A nanobody against the Fe-S cluster assembly protein HesB

The starting design is a 126-residue nanobody that sits with its third binding loop, CDR3, along the strands of its target, HesB from a Pseudonardiales bacterium.

Target: MLTVTEAAARAINSLVTKNQMPEGAGLRIAPQSHTTRSEGLGLSIAAHPADDDTVLETHDGAKVFLASNVVYDLHEQQLDVEPLGEEEVRFFVDRRPKD

Starting binder: DVQLVESGGGLVQAGGSLRLSCAASGFTFSRYAMYWGRQAPGKGREWVSGINAGGSKTAYASSVKGRFTISRDNAKNTLYLQMNNLKPEDTALYYCVKDLIPGLFVFGYDLDAGYWGQGTQVTVSS

In silico complex, binder last:
């Protein structure tokens, strides 16, 4: 199952609040193409999960939506974040550190 | 209204170069990450490249890395894609994409979540 770092969870909550998104909004991870997985994962902020999404909720209340066709590929992966300046962050998926 | 108008496409021989432009209006361009996507005939949309709001971070699909360069000019509200060493498989409709919210940049954007222009056609002959 995908692990979500504390930093990523806080960043999701901050983005949702700052942009006045509906309650239940979160980060969605899906293929870059609707119809097939093409080259990799696509990330976005979404107001709600799609019908078949797996919904993860962190202890801080951040929500992450996993499209059904990427769930297996996220095994042993980690969602993390880095700052890019005062008001911008970059989310990324990477191999989870061992231990 | 948000408007994204792409230009610079055309017909080019394999190995050639093109530079695409995307003129943006109707929003504060400098606050948003921007992306290029493409769609070949009969195929799904493909994320190509992205650039964060300030222009300091870029990302590329593996199929174009080393050949394409994304850039932006925030003073001119314009996004660019320099395409070098073009191949027939680069043939597609290319469109720029605005993220829905500011403050976010990702490697691999879900193109269906953003706003997109009408596109500019690139055709690479062998």

Numbering is sequential along each chain and follows no antibody scheme. Binder G103 and F105 form backbone hydrogen bonds with the strand carrying target V89 and F91, while G108 and D110 do so with target L43. D110 also makes a salt bridge with target R28, and CDR2 meets target L84 and E88. All structures and effects come from comparing computed models, and none is measured. Each candidate is built on and judged against the reference, the best design so far.

The first candidate, K57Y+I101V, brings a predicted loss in binding. Tyrosine keeps target L84 and adds R90, while the shorter valine still meets target N19 and I45. These contacts do not explain the loss.

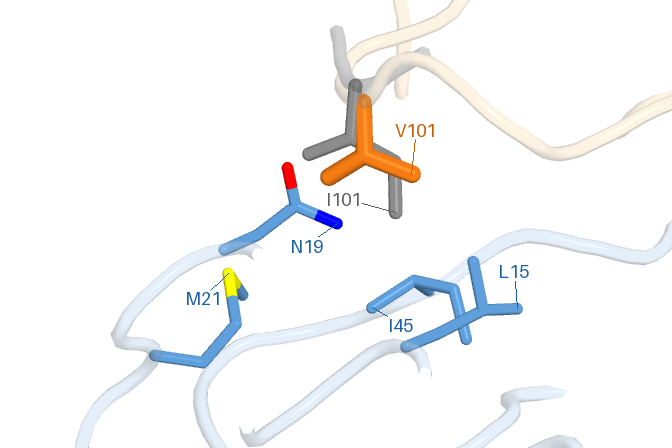
I101V, old side chain gray and new orange, with target L15, N19, M21 and I45 in blue. Only one of the repeated predictions is pictured each time, with dashes for its possible hydrogen bonds; a bond that most other predictions lack is treated as absent in the text.

In the models, L104I appears to boost binding greatly, and it becomes the reference. Leucine rests against target F91 alone, whereas isoleucine also reaches L15 and I45. Branching nearer the backbone probably suits this hydrophobic patch better.

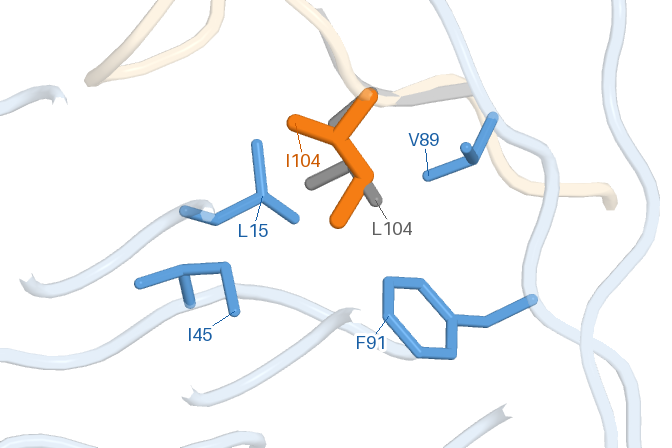
L104I with target L15, I45, V89 and F91.

Under I101Q+G108W, the interface is expected to become far weaker. No reliable placement emerges. Glutamine makes the contact with target L15, N19 and I45 more polar, and tryptophan may crowd the backbone pairing with target L43.

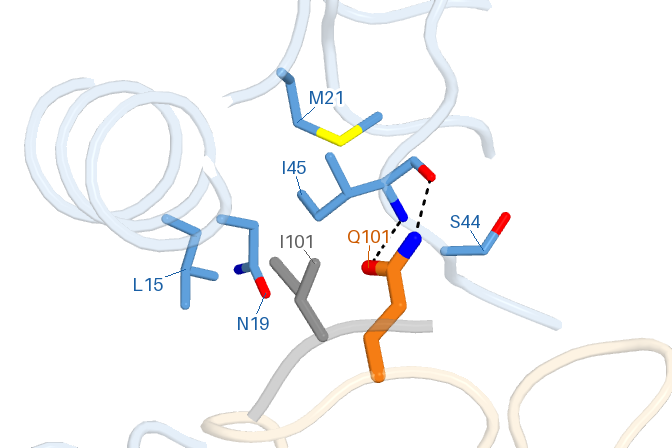
I101Q with target L15, N19, M21 and I45.

The Y109S+D110I variant is predicted to perform far worse than the reference. Its position is uncertain, but it gives up both the ring lying on target S44 and the charge paired with target R28.

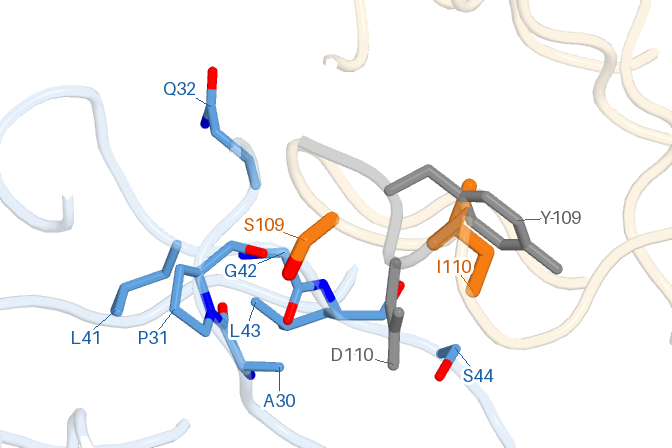
Y109S+D110I on the reference pose, near target G42, L43 and S44.

For D110L+D112E, the computed consequence is a large loss. The binder finds no dependable fit. Since D112 only grazes target H34, removal of the bridge to target R28 seems the likelier cause.

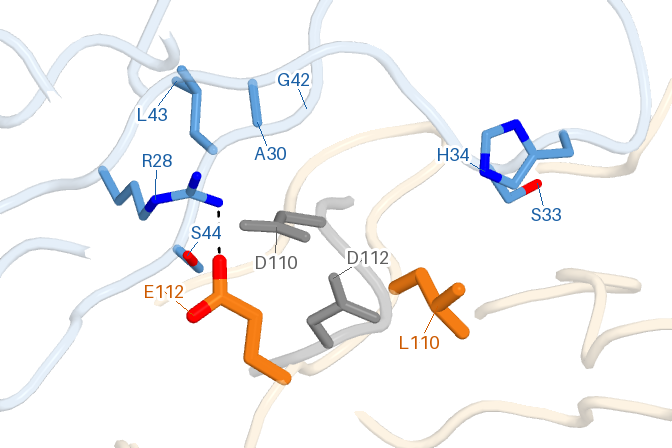
D110L+D112E with target R28, H34 and L43.

Modelling suggests that G108F+D110Y compromises binding severely. Two rings replace the residues whose backbones bond to target L43, and no trustworthy arrangement results. Crowding, lost charge or both could be responsible.

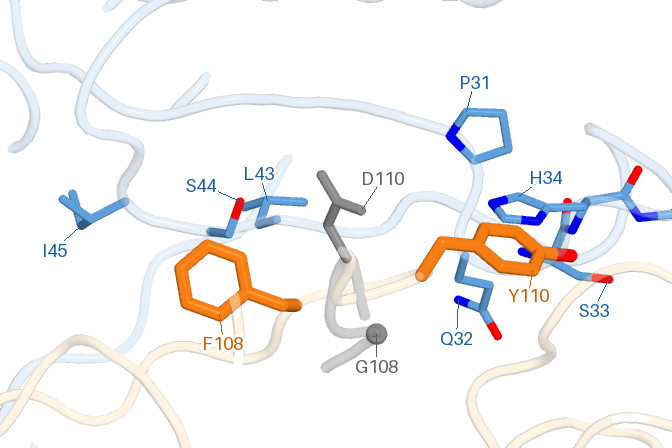
G108F+D110Y on the reference pose, near target Q32, H34 and L43.

With A53D+D110G, the predicted interface weakens sharply. The complex is poorly defined. Glycine cannot bridge to target R28, and aspartate may repel target E88, which previously bonded to the backbone of A53.

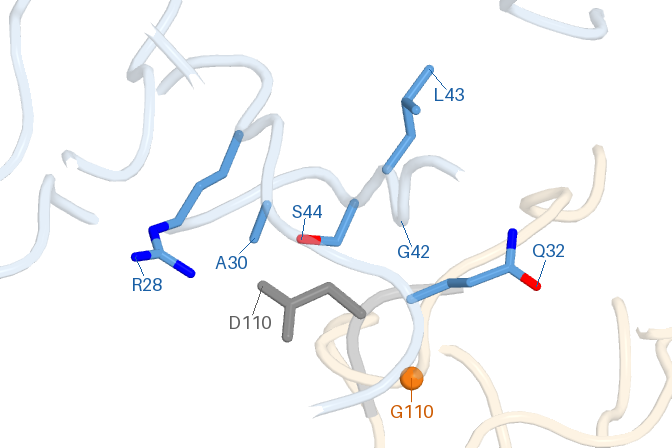
D110G on the reference pose, near target R28, G42 and L43.

The F105L variant falls far below the reference in predicted binding. F105 lies against target L84 and bonds through its backbone to target V89 and F91. Leucine alone leaves the placement unresolved, suggesting that the ring helps hold this pairing in register.

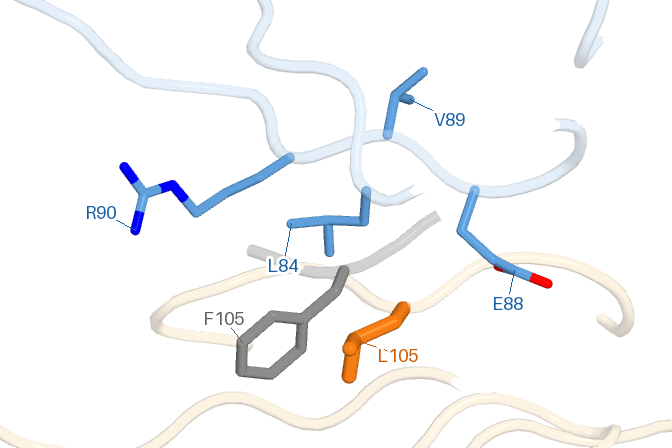
F105L with target L84, E88, V89 and R90.

I104F+F107D yields a computed gain and becomes the reference. F104 retains target L15, I45 and F91 and adds L27, L43 and S44. D107 replaces ring packing against target R90 with a salt bridge. Elsewhere, binder P102 meets target N19, and binder K57 lies near the like charge of R90. Fuller packing and charge pairing are both plausible benefits, but they cannot be separated here.

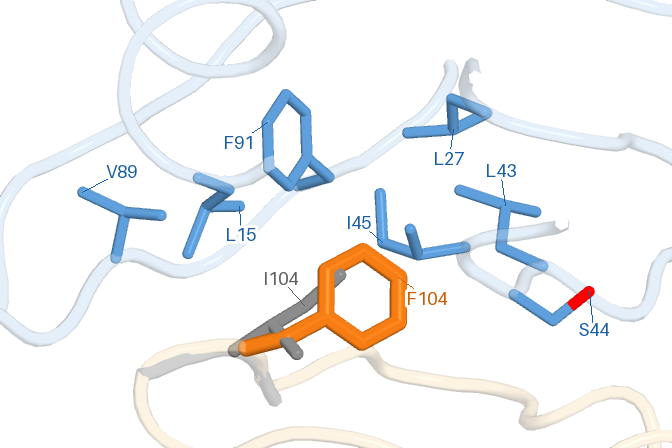
I104F with target L15, L27, L43, I45 and F91.

As modelled, I101V+Y109F appears to impair binding. Valine keeps target I45 but trades L15 and N19 for M21. Without its hydroxyl, the ring at 109 only skims target S44 and nearby residues. Either loosening could matter.

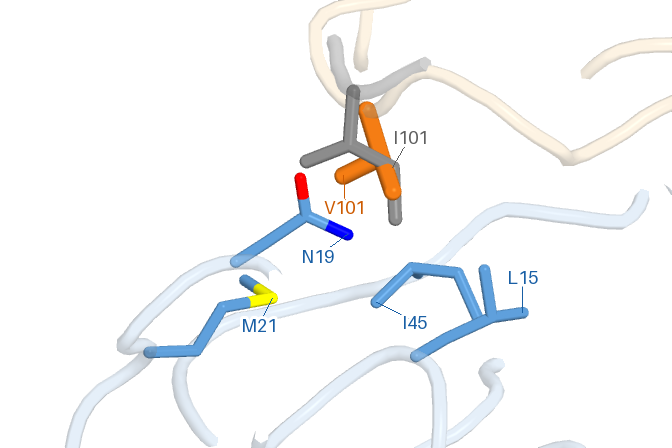
I101V with target L15, N19, M21 and I45.

Under G103F+Y109V, a weaker interface is expected. F103 preserves the backbone bond to target V89 and adds contact with E87 and E88. However, valine gives up target S44, binder P102 leaves target N19, and binder D110 no longer rests on target G42, losses that may outweigh the new packing.

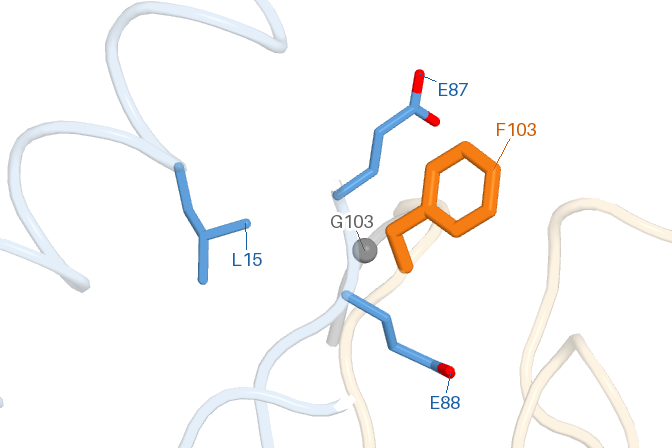
G103F with target L15, E87 and E88.

The N52W+V106S variant is computed to fare far worse than the reference. Tryptophan loses asparagine's packing on target L84 and E88 and its hydrogen bond to E88, while serine has only glancing contacts where valine met target L43 and F91. The disruption spreads, as binder A53, P102 and F104 lose target E88, N19 and L27, respectively.

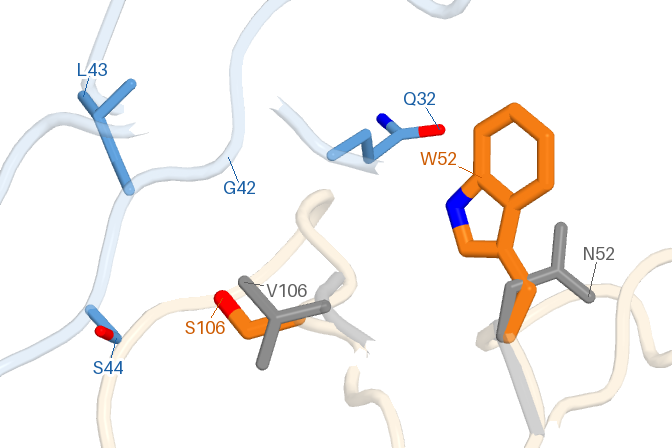
N52W+V106S, with the reference laid onto the new pose, near target Q32, L43 and S44.

The predicted result of L100W+F105L is a large loss. No convincing placement remains. L100 only brushes target M21 and I45, whereas F105 lies on target L84 and R90. The earlier result for F105L alone suggests it could suffice, leaving tryptophan's effect unknown.

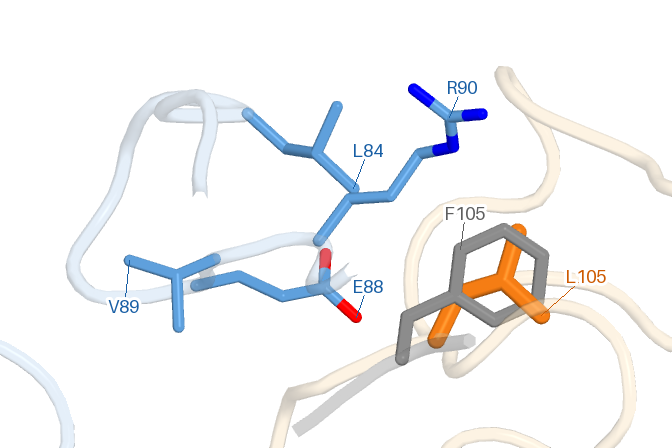
F105L on the reference pose, near target L84, V89 and R90.

The models indicate that F104Y reduces binding. The binder sits differently, with tyrosine touching target G42, L43 and F91 and hydrogen bonding to the F91 backbone. Its contacts with target L15, L27, S44 and I45 disappear, probably because the hydrophobic pocket accommodates a hydroxyl poorly.

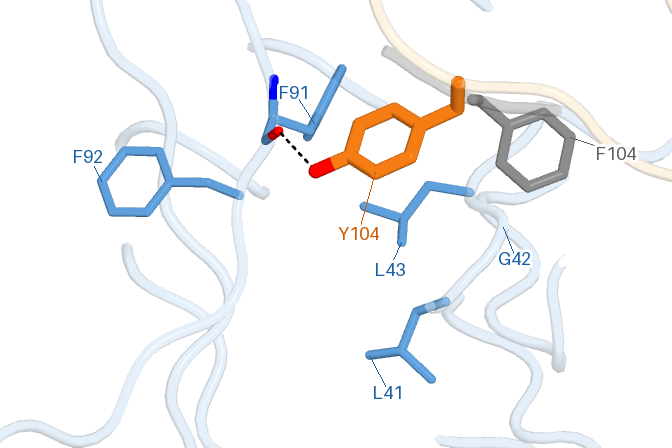
F104Y, with the reference laid onto the new pose, near target G42, L43 and F91.

With V106I+D107N, the modelled interface becomes much weaker. Isoleucine keeps target L43 but loses F91, and neutral asparagine forfeits the salt bridge to target R90. Binder F104 gains target V89, but I101 and P102 lose target L15 and N19, respectively. Either change could be responsible.

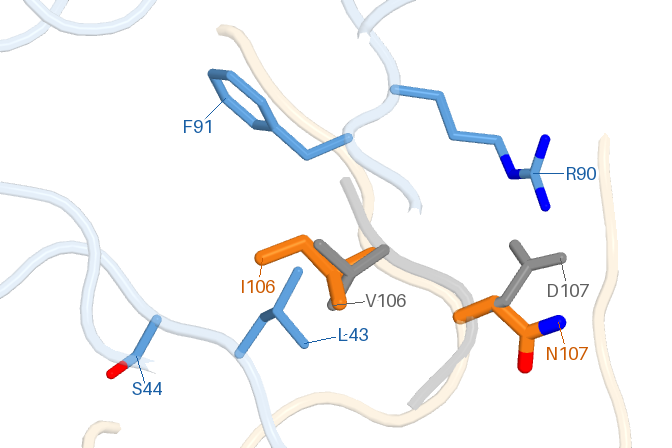
V106I+D107N with target L43, S44, R90 and F91.

The A53H+V106L variant trails the reference by a wide predicted margin. Histidine bonds to target E88, leucine adds target S44, and binder D107 gains a backbone bond to target F91. These additions do not explain the decline, which may instead reflect binder I101, P102 and F104 losing target L15, N19 and L27, respectively.

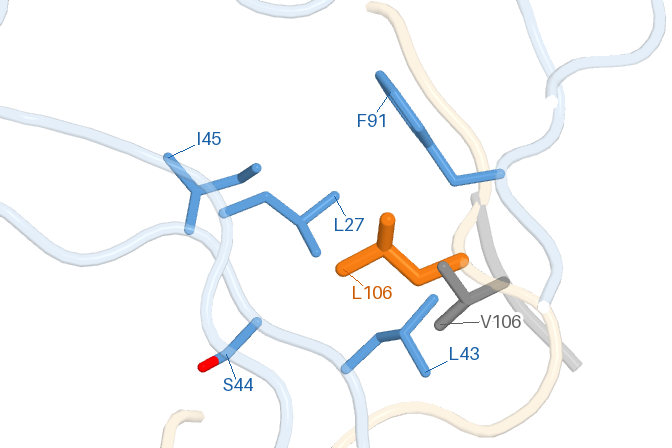
V106L with target L27, L43, S44 and F91.

L100N+P102A gives a predicted gain and becomes the reference. Where leucine made little contact, asparagine hydrogen bonds to the backbone of target I45. Proline's packing against target N19 gives way to a bond from the alanine backbone, perhaps because alanine has the amide hydrogen that proline lacks. Either bond may contribute.

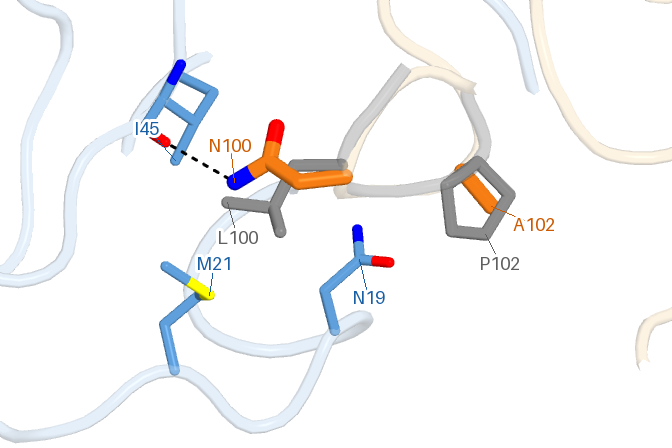
L100N+P102A with target N19, M21 and I45.

By prediction, Y109K appears to compromise binding. Tyrosine rests on target S44, whereas lysine only brushes G42, L43 and S44. A flexible, charged chain probably covers this surface less well than the ring.

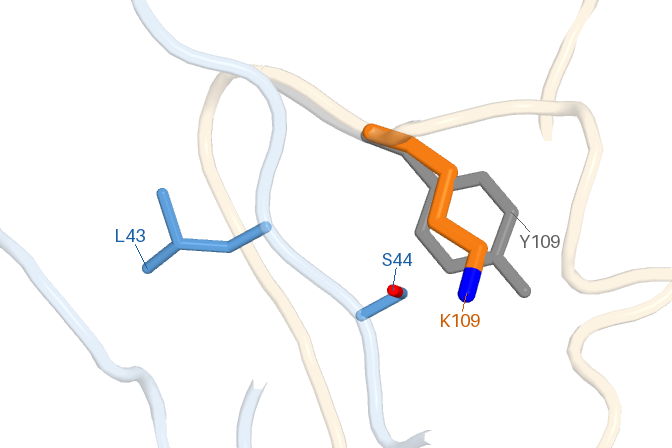
Y109K with target L43 and S44.

The best design overall carries L100N+P102A+L104F+F107D. It is predicted to bind far better than the start, and its interface is modelled with confidence.

Final binder: DVQLVESGGGLVQAGGSLRLSCAASGFTFSRYAMYWGRQAPGKGREWVSGINAGGSKTAYASSVKGRFTISRDNAKNTLYLQMNNLKPEDTALYYCVKDNIAGFFVDGYDLDAGYWGQGTQVTVSS

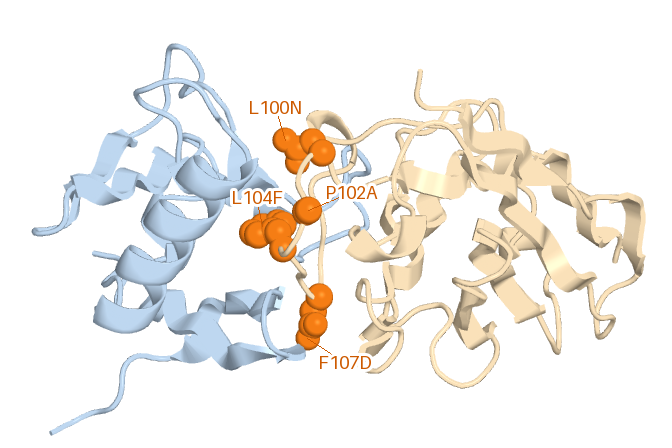
The final complex, target pale blue and binder pale orange, with changed side chains as orange spheres.

The predictions favor a CDR3 that pairs its backbone with target L43, V89 and F91 and fills the adjoining hydrophobic surface. Binder position 104 does best with phenylalanine in the pocket around target L15, L27 and I45, and position 105 wants phenylalanine against target L84. Aspartates at 107 and 110 complement target R90 and R28, while N52, N100 and the A102 backbone supply hydrogen bonds. Keeping I101, V106 and G108 also looks prudent, although the evidence for these and for the polar contacts comes from paired changes.

The clearest things to avoid are tyrosine at 104, leucine at 105 and lysine in place of Y109. The predictions also disfavor every candidate that removes either bridging aspartate or puts a bulky ring at 103 or 108.